# A nanobody against a DUF3219 family protein

The surface this nanobody covered on its target, a DUF3219 family protein from Bacillales, was a tyrosine-rich strand, with a helix and loops alongside. All structures and binding effects described here were predicted from modelled interfaces, and none was measured.

Target sequence: MAKQVILNGNRIDVYNYKEETVAEKGEQAIHLSFDFKVSHQEYHDITTLLYDLYFDVSVPEDALEFRGMIDKYYTSLTNLYEEDAVGEFHLELKETDGEED

Starting nanobody: QVQLAETGGGLVQPGGARTLSCAASESIISTYDVGWYRQAPGKPRELVAEIKSDGEIEYGDSLKGRFTISRDNAANTVNLQMNNLAPEDTALYYCNAFYEDDYGPAMYWGQGTQVTVSS

Predicted starting complex, target first:
């Protein structure tokens, strides 16, 4: 069963999931790192989602909820000759006290 | 795997000037959209300036022409020249890089550099 991360209500099946607490400027913050696949059909919705600055983050299996923002993301494509290429995204999020709705 | 490093922050007197520099770990400055953002305590992060890969520049609405962004391809940096600084410019300043091609998008934030304008 795949692990799930929910970003602003958008459910993503993830793998290579890593959760850690990192000290930043004297405070502890949650940092998530994970990969996920994006089909051609999902691409527009995912890239639109990743345009947001702040996220309500939920990891149901860990009963984890926090307000975060993306630290980085990028794609790792391996084969351009396939007509229905699937993007593989790497995403890193960190907890923030961001306050905008 | 790009890493961004901001430099040039520090304490400055009102009316002063400062140049922030965003260096990338790879030669990507000429192909990425690169921007400067800032976040003051208790406020959301806001756009300061962005320079697109094609050279188009956008400035945040609140800066009143005091800030200038430029790209230095030889140094692989994007610089923010800040003039006539005021206490309201006190913030953590972040570099952001965004790129998209046939392989999909990539976006990176730097760690931020603090600019403090003291009275």
């Amino acid at each position: 069963m795949a692990k799930q991360v929910i970003l602003n209500g958008n459910r993503i099946d993830v793998y290579n999931y890593k959760e850690e607490t990192v000290a930043e400027k004297g405070e502890q913050a949650i940092h998530l790192s994970f990969d996920f696949k994006v089909s051609h059909q999902e691409y527009h919705d995912i890239t639109t989602l990743l345009y947001d600055l702040y996220f309500d983050v939920s990891v149901p299996e860990d009963a984890l909820e926090f307000r975060g923002m993306i630290d980085k993301y990028y794609t790792s494509l391996t084969n351009l000759y396939e007509e229905d290429a699937v993007g593989e995204f790497h995403l890193e999020l960190k907890e923030t006290d961001g306050e905008e709705d | 795997q790009v890493q961004l490093a901001e430099t040039g922050g520090g304490l400055v007197q009102p009316g002063g000037a400062r140049t922030l520099s965003c260096a990338a770990s790879e030669s990507i400055i000429s192909t990425y959209d690169v921007g400067w953002y800032r976040q003051a305590p208790g406020k959301p992060r806001e756009l300061v300036a962005e320079i697109k890969s094609d050279g188009e520049i956008e400035y945040g609405d609140s800066l009143k022409g005091r800030f200038t962004i430029s790209r230095d391809n030889a140094a692989n940096t994007v610089n923010l020249q800040m003039n006539n600084l005021a206490p309201e410019d006190t913030a953590l300043y972040y570099c952001n890089a965004f790129y998209e091609d046939d392989y999909g998008p990539a976006m990176y934030w730097g760690q931020g550099t603090q600019v403090t304008v003291s009275s």

Residues are numbered sequentially along each chain, not by an antibody scheme. In the starting model, the end of the binder's CDR3 lay along the target strand from Met69 to Thr75. Binder Pro105, Met107 and framework Trp109 paired their backbones with target Thr75, Tyr73 and Asp71, respectively. Each mutant was made from, and compared with, the working design, meaning the best one so far.

## 1. Ala106 to Leu

The binder's Ala106, in CDR3, rested against target Tyr74. Introducing Leu was predicted to lower binding. The mutant could not be placed reliably on the target, so its contacts were unknown. A larger side chain may have been hard to fit beside the tyrosine ring while keeping the backbones paired.

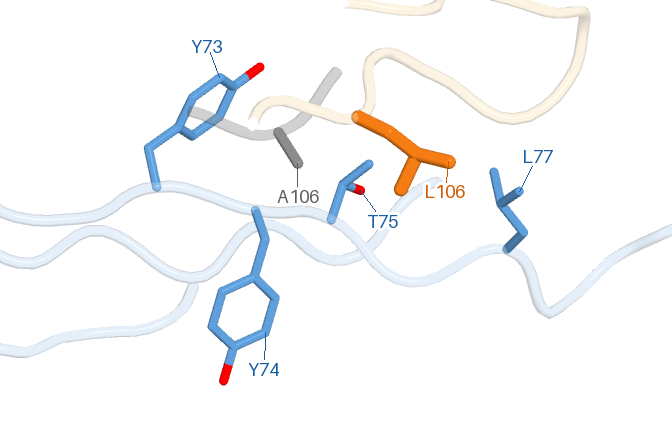
Ala106 to Leu near target Tyr73, Tyr74 and Thr75, with the old side chain gray, the new one orange and target residues blue. Only one of the repeated predictions is pictured each time, with dashes for its possible hydrogen bonds; a bond that most other predictions lack is treated as absent in the text.

## 2. Tyr108 to His

Tyr108, at the end of the binder's CDR3, lay against target Lys72 and Tyr74. Once His was introduced, the nanobody became a weaker binder in the prediction. No dependable pose emerged. The smaller, more polar ring probably covered the lysine's hydrocarbon chain and the neighbouring tyrosine less well.

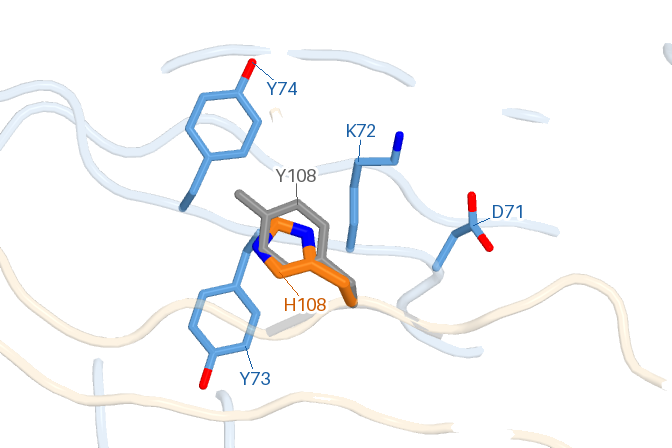
Tyr108 to His, laid onto the earlier design's pose, near target Lys72 and Tyr74.

## 3. Met107 to Ala

Binder Met107 packed against target Ile70 and Tyr73, besides hydrogen bonding to the Tyr73 backbone. With Ala there, the modelled interface became weaker, and its arrangement was uncertain. Alanine can form the same backbone bonds, so the likely cost was the lost hydrophobic reach.

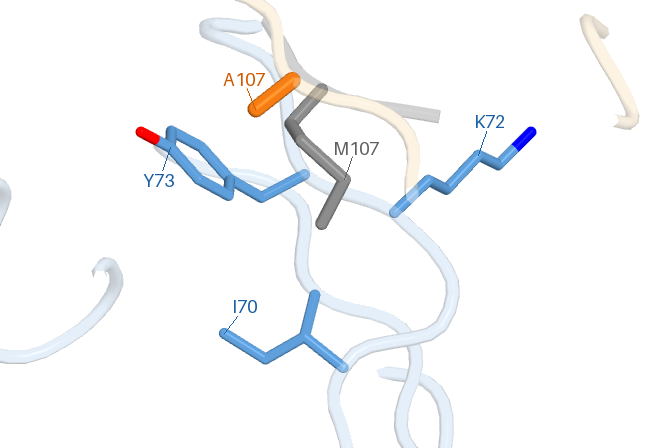
Met107 to Ala beside target Ile70, Lys72 and Tyr73.

## 4. Met107 to Tyr

This mutant placed Tyr where the binder's methionine met target Ile70 and Tyr73. The substitution was predicted to hurt binding, and it yielded no trustworthy complex. A broad, rigid ring may not have fitted a space that a flexible methionine could follow.

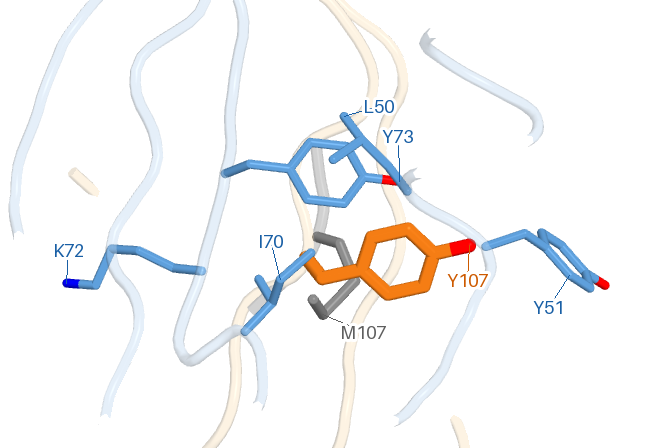
Met107 to Tyr, laid onto the earlier design's pose, near target Leu50, Tyr51, Ile70 and Tyr73.

## 5. Tyr108 to Lys

Lys replaced the binder ring that covered target Lys72 and Tyr74. Introducing it lowered predicted binding and left the docking unresolved. The loss of aromatic surface was a plausible cause, perhaps compounded by a positive charge next to the target's lysine.

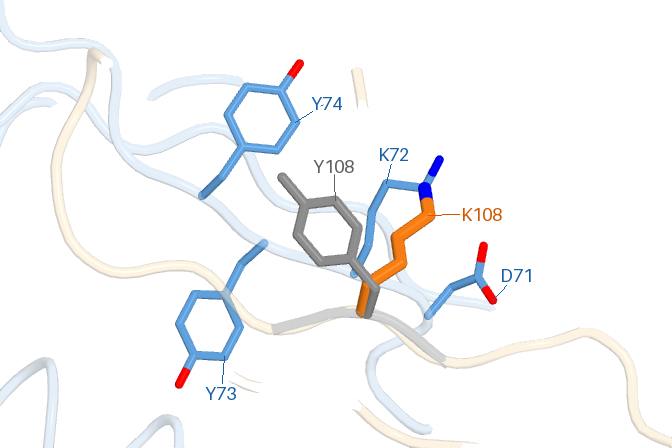
Tyr108 to Lys, laid onto the earlier design's pose, near target Asp71, Lys72 and Tyr74.

## 6. Met107 to Lys

Binder Met107, in contact with target Ile70 and Tyr73, was exchanged for the similarly long Lys. The result was a weaker predicted binder with no settled position on the target. Length and flexibility seemed insufficient when the chain carried a charge toward hydrophobic partners.

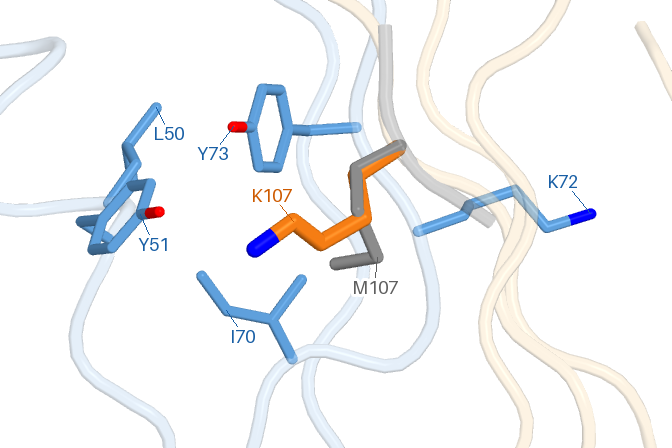
Met107 to Lys, laid onto the earlier design's pose, near target Leu50, Ile70 and Tyr73.

## 7. Tyr108 to Pro

Pro took the place of binder Tyr108, which touched target Lys72 and Tyr74. Under this substitution the computed interface weakened, and no credible pose was found. Like His and Lys, proline lacked tyrosine's broad face, and it may also have bent the backbone between two paired residues.

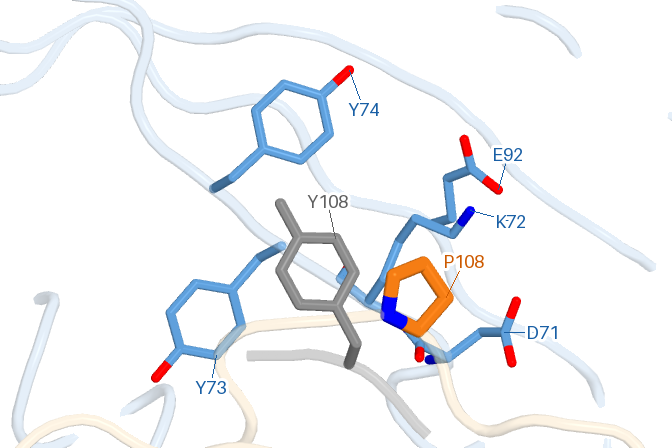
Tyr108 to Pro, laid onto the earlier design's pose, near target Lys72, Tyr73 and Tyr74.

## 8. Ala106 to Gly

Gly removed the methyl group from binder Ala106, the residue resting on target Tyr74. This hurt predicted binding and left the pose in doubt. Glycine probably gave up packing and loosened the backbone. Together with the Leu mutant, it suggested a position that needed a side chain, but a small one.

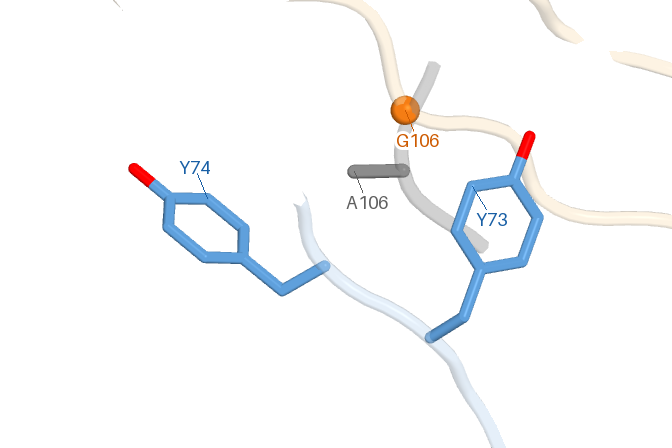
Ala106 to Gly beside target Tyr73 and Tyr74.

## 9. Glu100 to Ser

The binder's Glu100, earlier in CDR3, only grazed target Tyr43. Introducing Ser was predicted to lower binding, and the complex could not be modelled with confidence. So faint a contact did not explain the result.

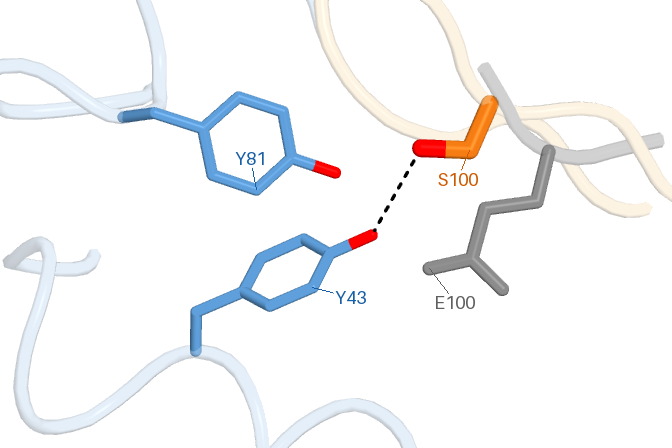
Glu100 to Ser near target Tyr43 and Tyr81.

## 10. Tyr32 to Trp

Tyr32, in the binder's CDR1, had no consistent contact with the target. Once Trp was introduced, the nanobody became a tighter predicted binder, and this mutant became the working design.

Trp32 made no lasting contact either, but the framework's contacts shifted. Binder Pro44 settled against target Tyr54 and binder Leu92 against target Lys25, while binder Gln39 lost its hydrogen bond to Tyr54. Binder Arg45 also came near the like-charged target Lys94. Any benefit was presumably indirect, perhaps through the way the larger ring supported the binder's loops.

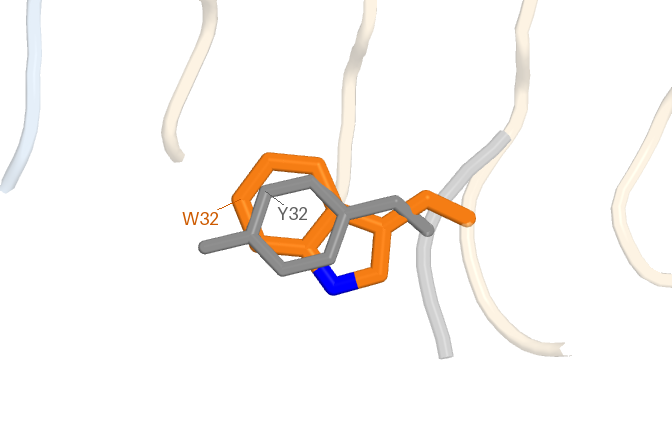
Tyr32 to Trp, with no target residue close enough to be drawn.

## 11. Met107 to Ser

With Trp32 in place, Ser replaced binder Met107, which still packed against target Ile70 and Tyr73. The predicted interface became far weaker, with no reliable pose. Short, aromatic, charged and polar replacements had now all fared worse, suggesting that the site favored a chain at once long, flexible and nonpolar.

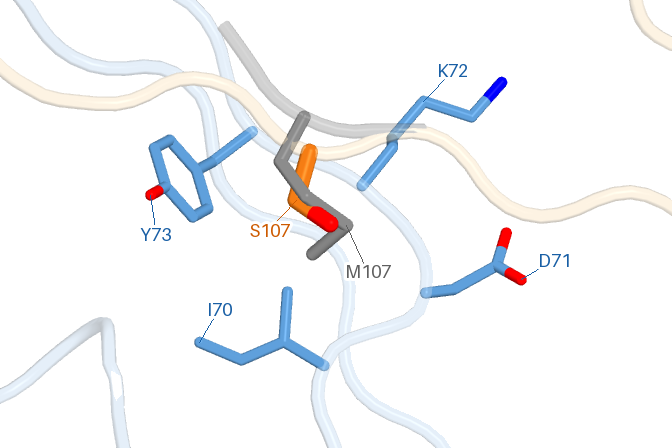
Met107 to Ser, laid onto the earlier design's pose, near target Ile70 and Tyr73.

## 12. Pro105 to Thr

Binder Pro105 sat among target Tyr43, Thr47, Tyr73 and Phe89 and paired its backbone with Thr75. Changing it to Thr hurt predicted binding badly, and the mutant found no convincing placement. Threonine branches right next to the backbone, which may have been awkward between the target's helix and strand.

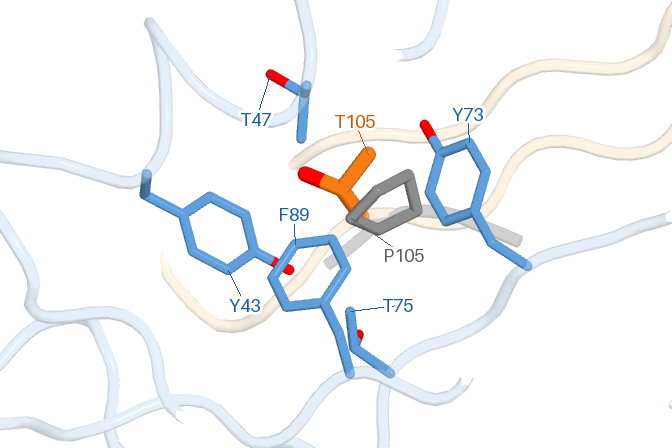
Pro105 to Thr among target Tyr43, Thr47, Tyr73, Thr75 and Phe89.

## 13. Asp102 to Phe

Asp102, in the binder's CDR3, leaned on Tyr81 in a target loop. Introducing Phe left predicted binding about the same, so Asp stayed. Phe102 also lay against Tyr81, while binder Pro44 and Leu92 lost contact with target Glu100 and Lys25, respectively. Either this spot cared little about side-chain chemistry, or those losses offset a local gain.

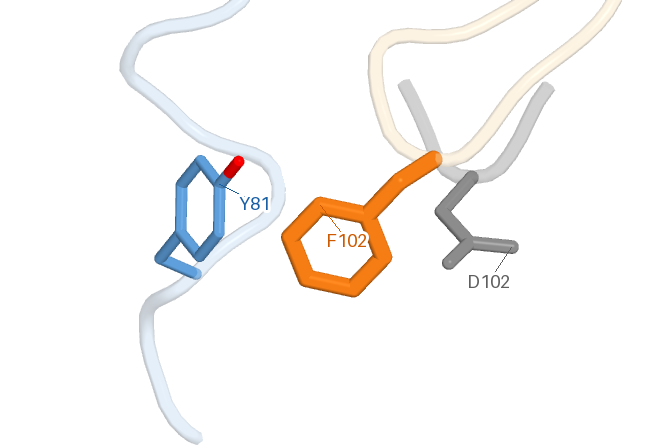
Asp102 to Phe beside target Tyr81.

## 14. Phe98 to Ser

Phe98, near the start of the binder's CDR3, just brushed target Tyr51 and Tyr73. With Ser there, the nanobody was predicted to bind more tightly, and the substitution joined Trp32 in the working design.

Ser98 had no persistent target contact, but the backbone of binder Gly104 gained a hydrogen bond to target Thr75. Removing a bulky, little-used ring may have let CDR3 settle against the strand. The contacts of binder Pro44 with target Glu100 and binder Leu92 with target Lys25 disappeared here too, so they appeared dispensable.

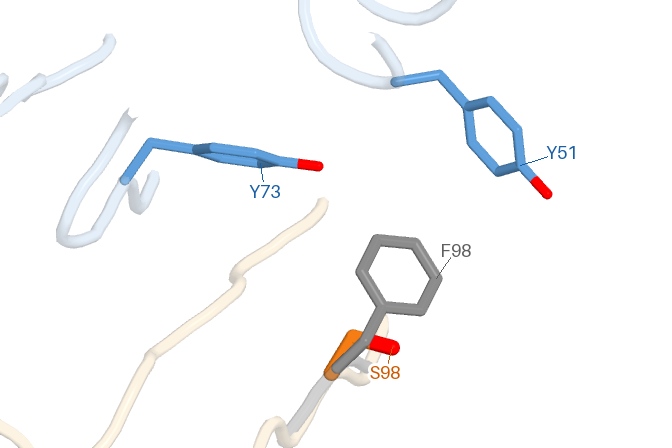
Phe98 to Ser near target Tyr51 and Tyr73.

## 15. Pro105 to Ala

Binder Pro105 now touched target Tyr43, Tyr73, Thr75 and Phe89, and was still backbone-paired with Thr75. Under the change to Ala, the modelled interface became stronger, and the mutant was carried forward.

Ala105 gave up proline's packing but kept the pairing and added a backbone hydrogen bond to Thr75, while binder Tyr103 and Gly104 lost theirs to that residue. Binder Glu100 moved its hydrogen bond from target Tyr43 to Thr47, and binder Gln1 gained bonds to target Lys72 and Tyr74. Alanine has the backbone NH that proline lacks. So does threonine, however, so the gain probably also depended on a small, unbranched side chain.

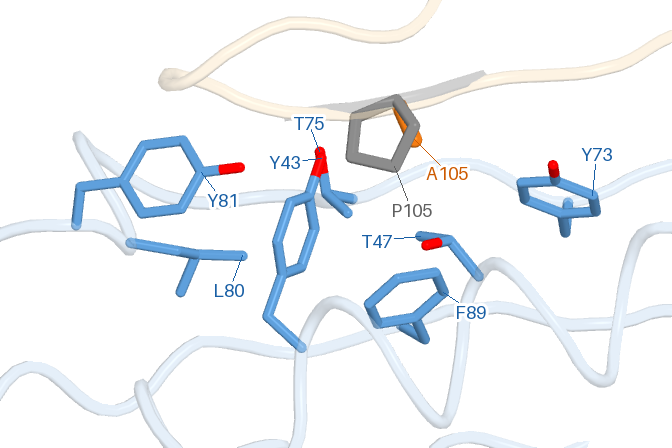
Pro105 to Ala near target Tyr43, Tyr73, Thr75 and Phe89.

## 16. Ala105 to Ile

Binder Ala105, held to target Thr75 through its backbone, was enlarged to Ile. This was predicted to hurt binding severely, so Ala remained.

Ile105 kept those hydrogen bonds and added packing against target Tyr73, Thr75 and Phe89. However, binder Glu100 lost its hold on target Thr47, and binder Asp101 lost a backbone hydrogen bond to target Tyr43. The extra bulk apparently pushed the loop off the helix, at a cost the new packing could not repay. Ile shares threonine's branching, which could account for both results.

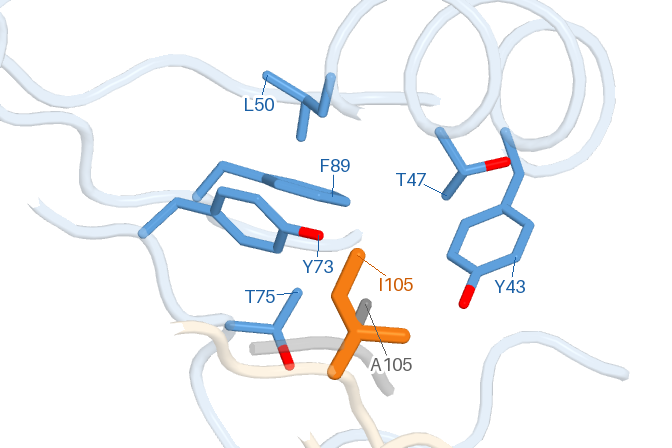
Ala105 to Ile among target Tyr43, Thr47, Tyr73, Thr75 and Phe89.

## 17. Tyr103 to Arg

The binder's Tyr103, in CDR3, lay against Asn79 in a target loop. Introducing Arg left predicted binding essentially intact, and Tyr was kept. Arg103 only skimmed target Thr78, suggesting that the ring's contact with Asn79 had contributed little.

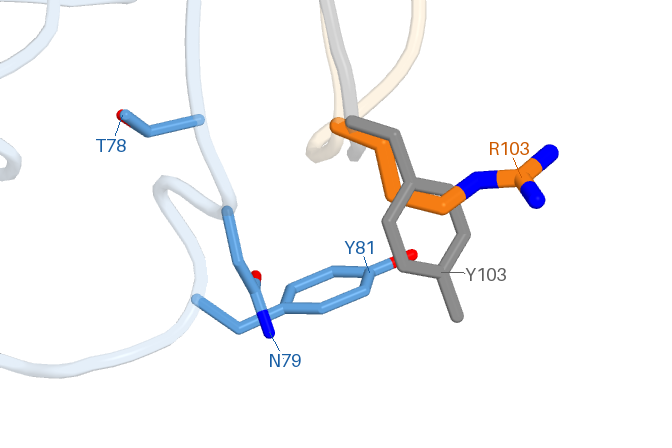
Tyr103 to Arg near target Thr78, Asn79 and Tyr81.

## The final design

The best design combined Tyr32 to Trp, Phe98 to Ser and Pro105 to Ala. It was predicted to bind far better than the starting nanobody, although confidence in its modelled interface was only moderate.

Final nanobody: QVQLAETGGGLVQPGGARTLSCAASESIISTWDVGWYRQAPGKPRELVAEIKSDGEIEYGDSLKGRFTISRDNAANTVNLQMNNLAPEDTALYYCNASYEDDYGAAMYWGQGTQVTVSS

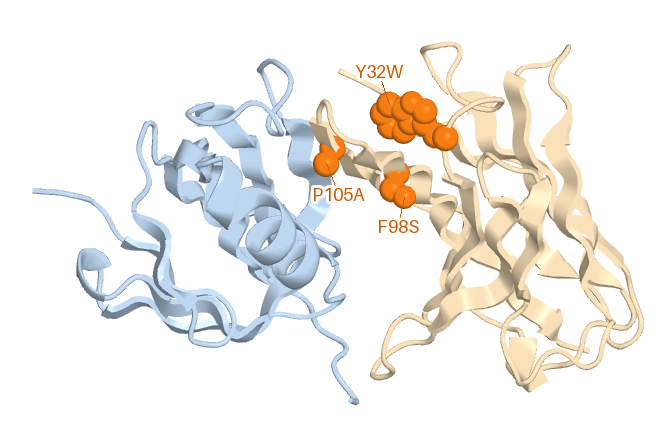
The whole final complex, with the target pale blue, the binder pale orange and the side chains that differ from the start as orange spheres.

## What this target wants from a binder

The predictions favored a binder whose residues 105 to 109 paired with the target strand from Ile70 to Thr75. They preferred a small, unbranched Ala105 at target Thr75, a small Ala106 against Tyr74, a flexible, nonpolar Met107 on Ile70 and Tyr73, and a broad aromatic Tyr108 over Lys72 and Tyr74. Binder Trp109 completed the pairing, and Gln39, Pro44 and Arg45 met target Tyr54, but these framework residues were never varied.

The models also favored keeping CDR3 against the target helix at Tyr43 and Thr47, with Glu preferred to Ser at binder position 100. Trp32 and Ser98 seemed to help indirectly, while positions 102 and 103 each tolerated the one substitution tried.

The predictions argued against branching beside the backbone at binder position 105, against either bulk or glycine at 106, and against short, charged or ring-shaped side chains at 107. At 108, they disfavored trading the tyrosine for a smaller ring, a positive charge or proline.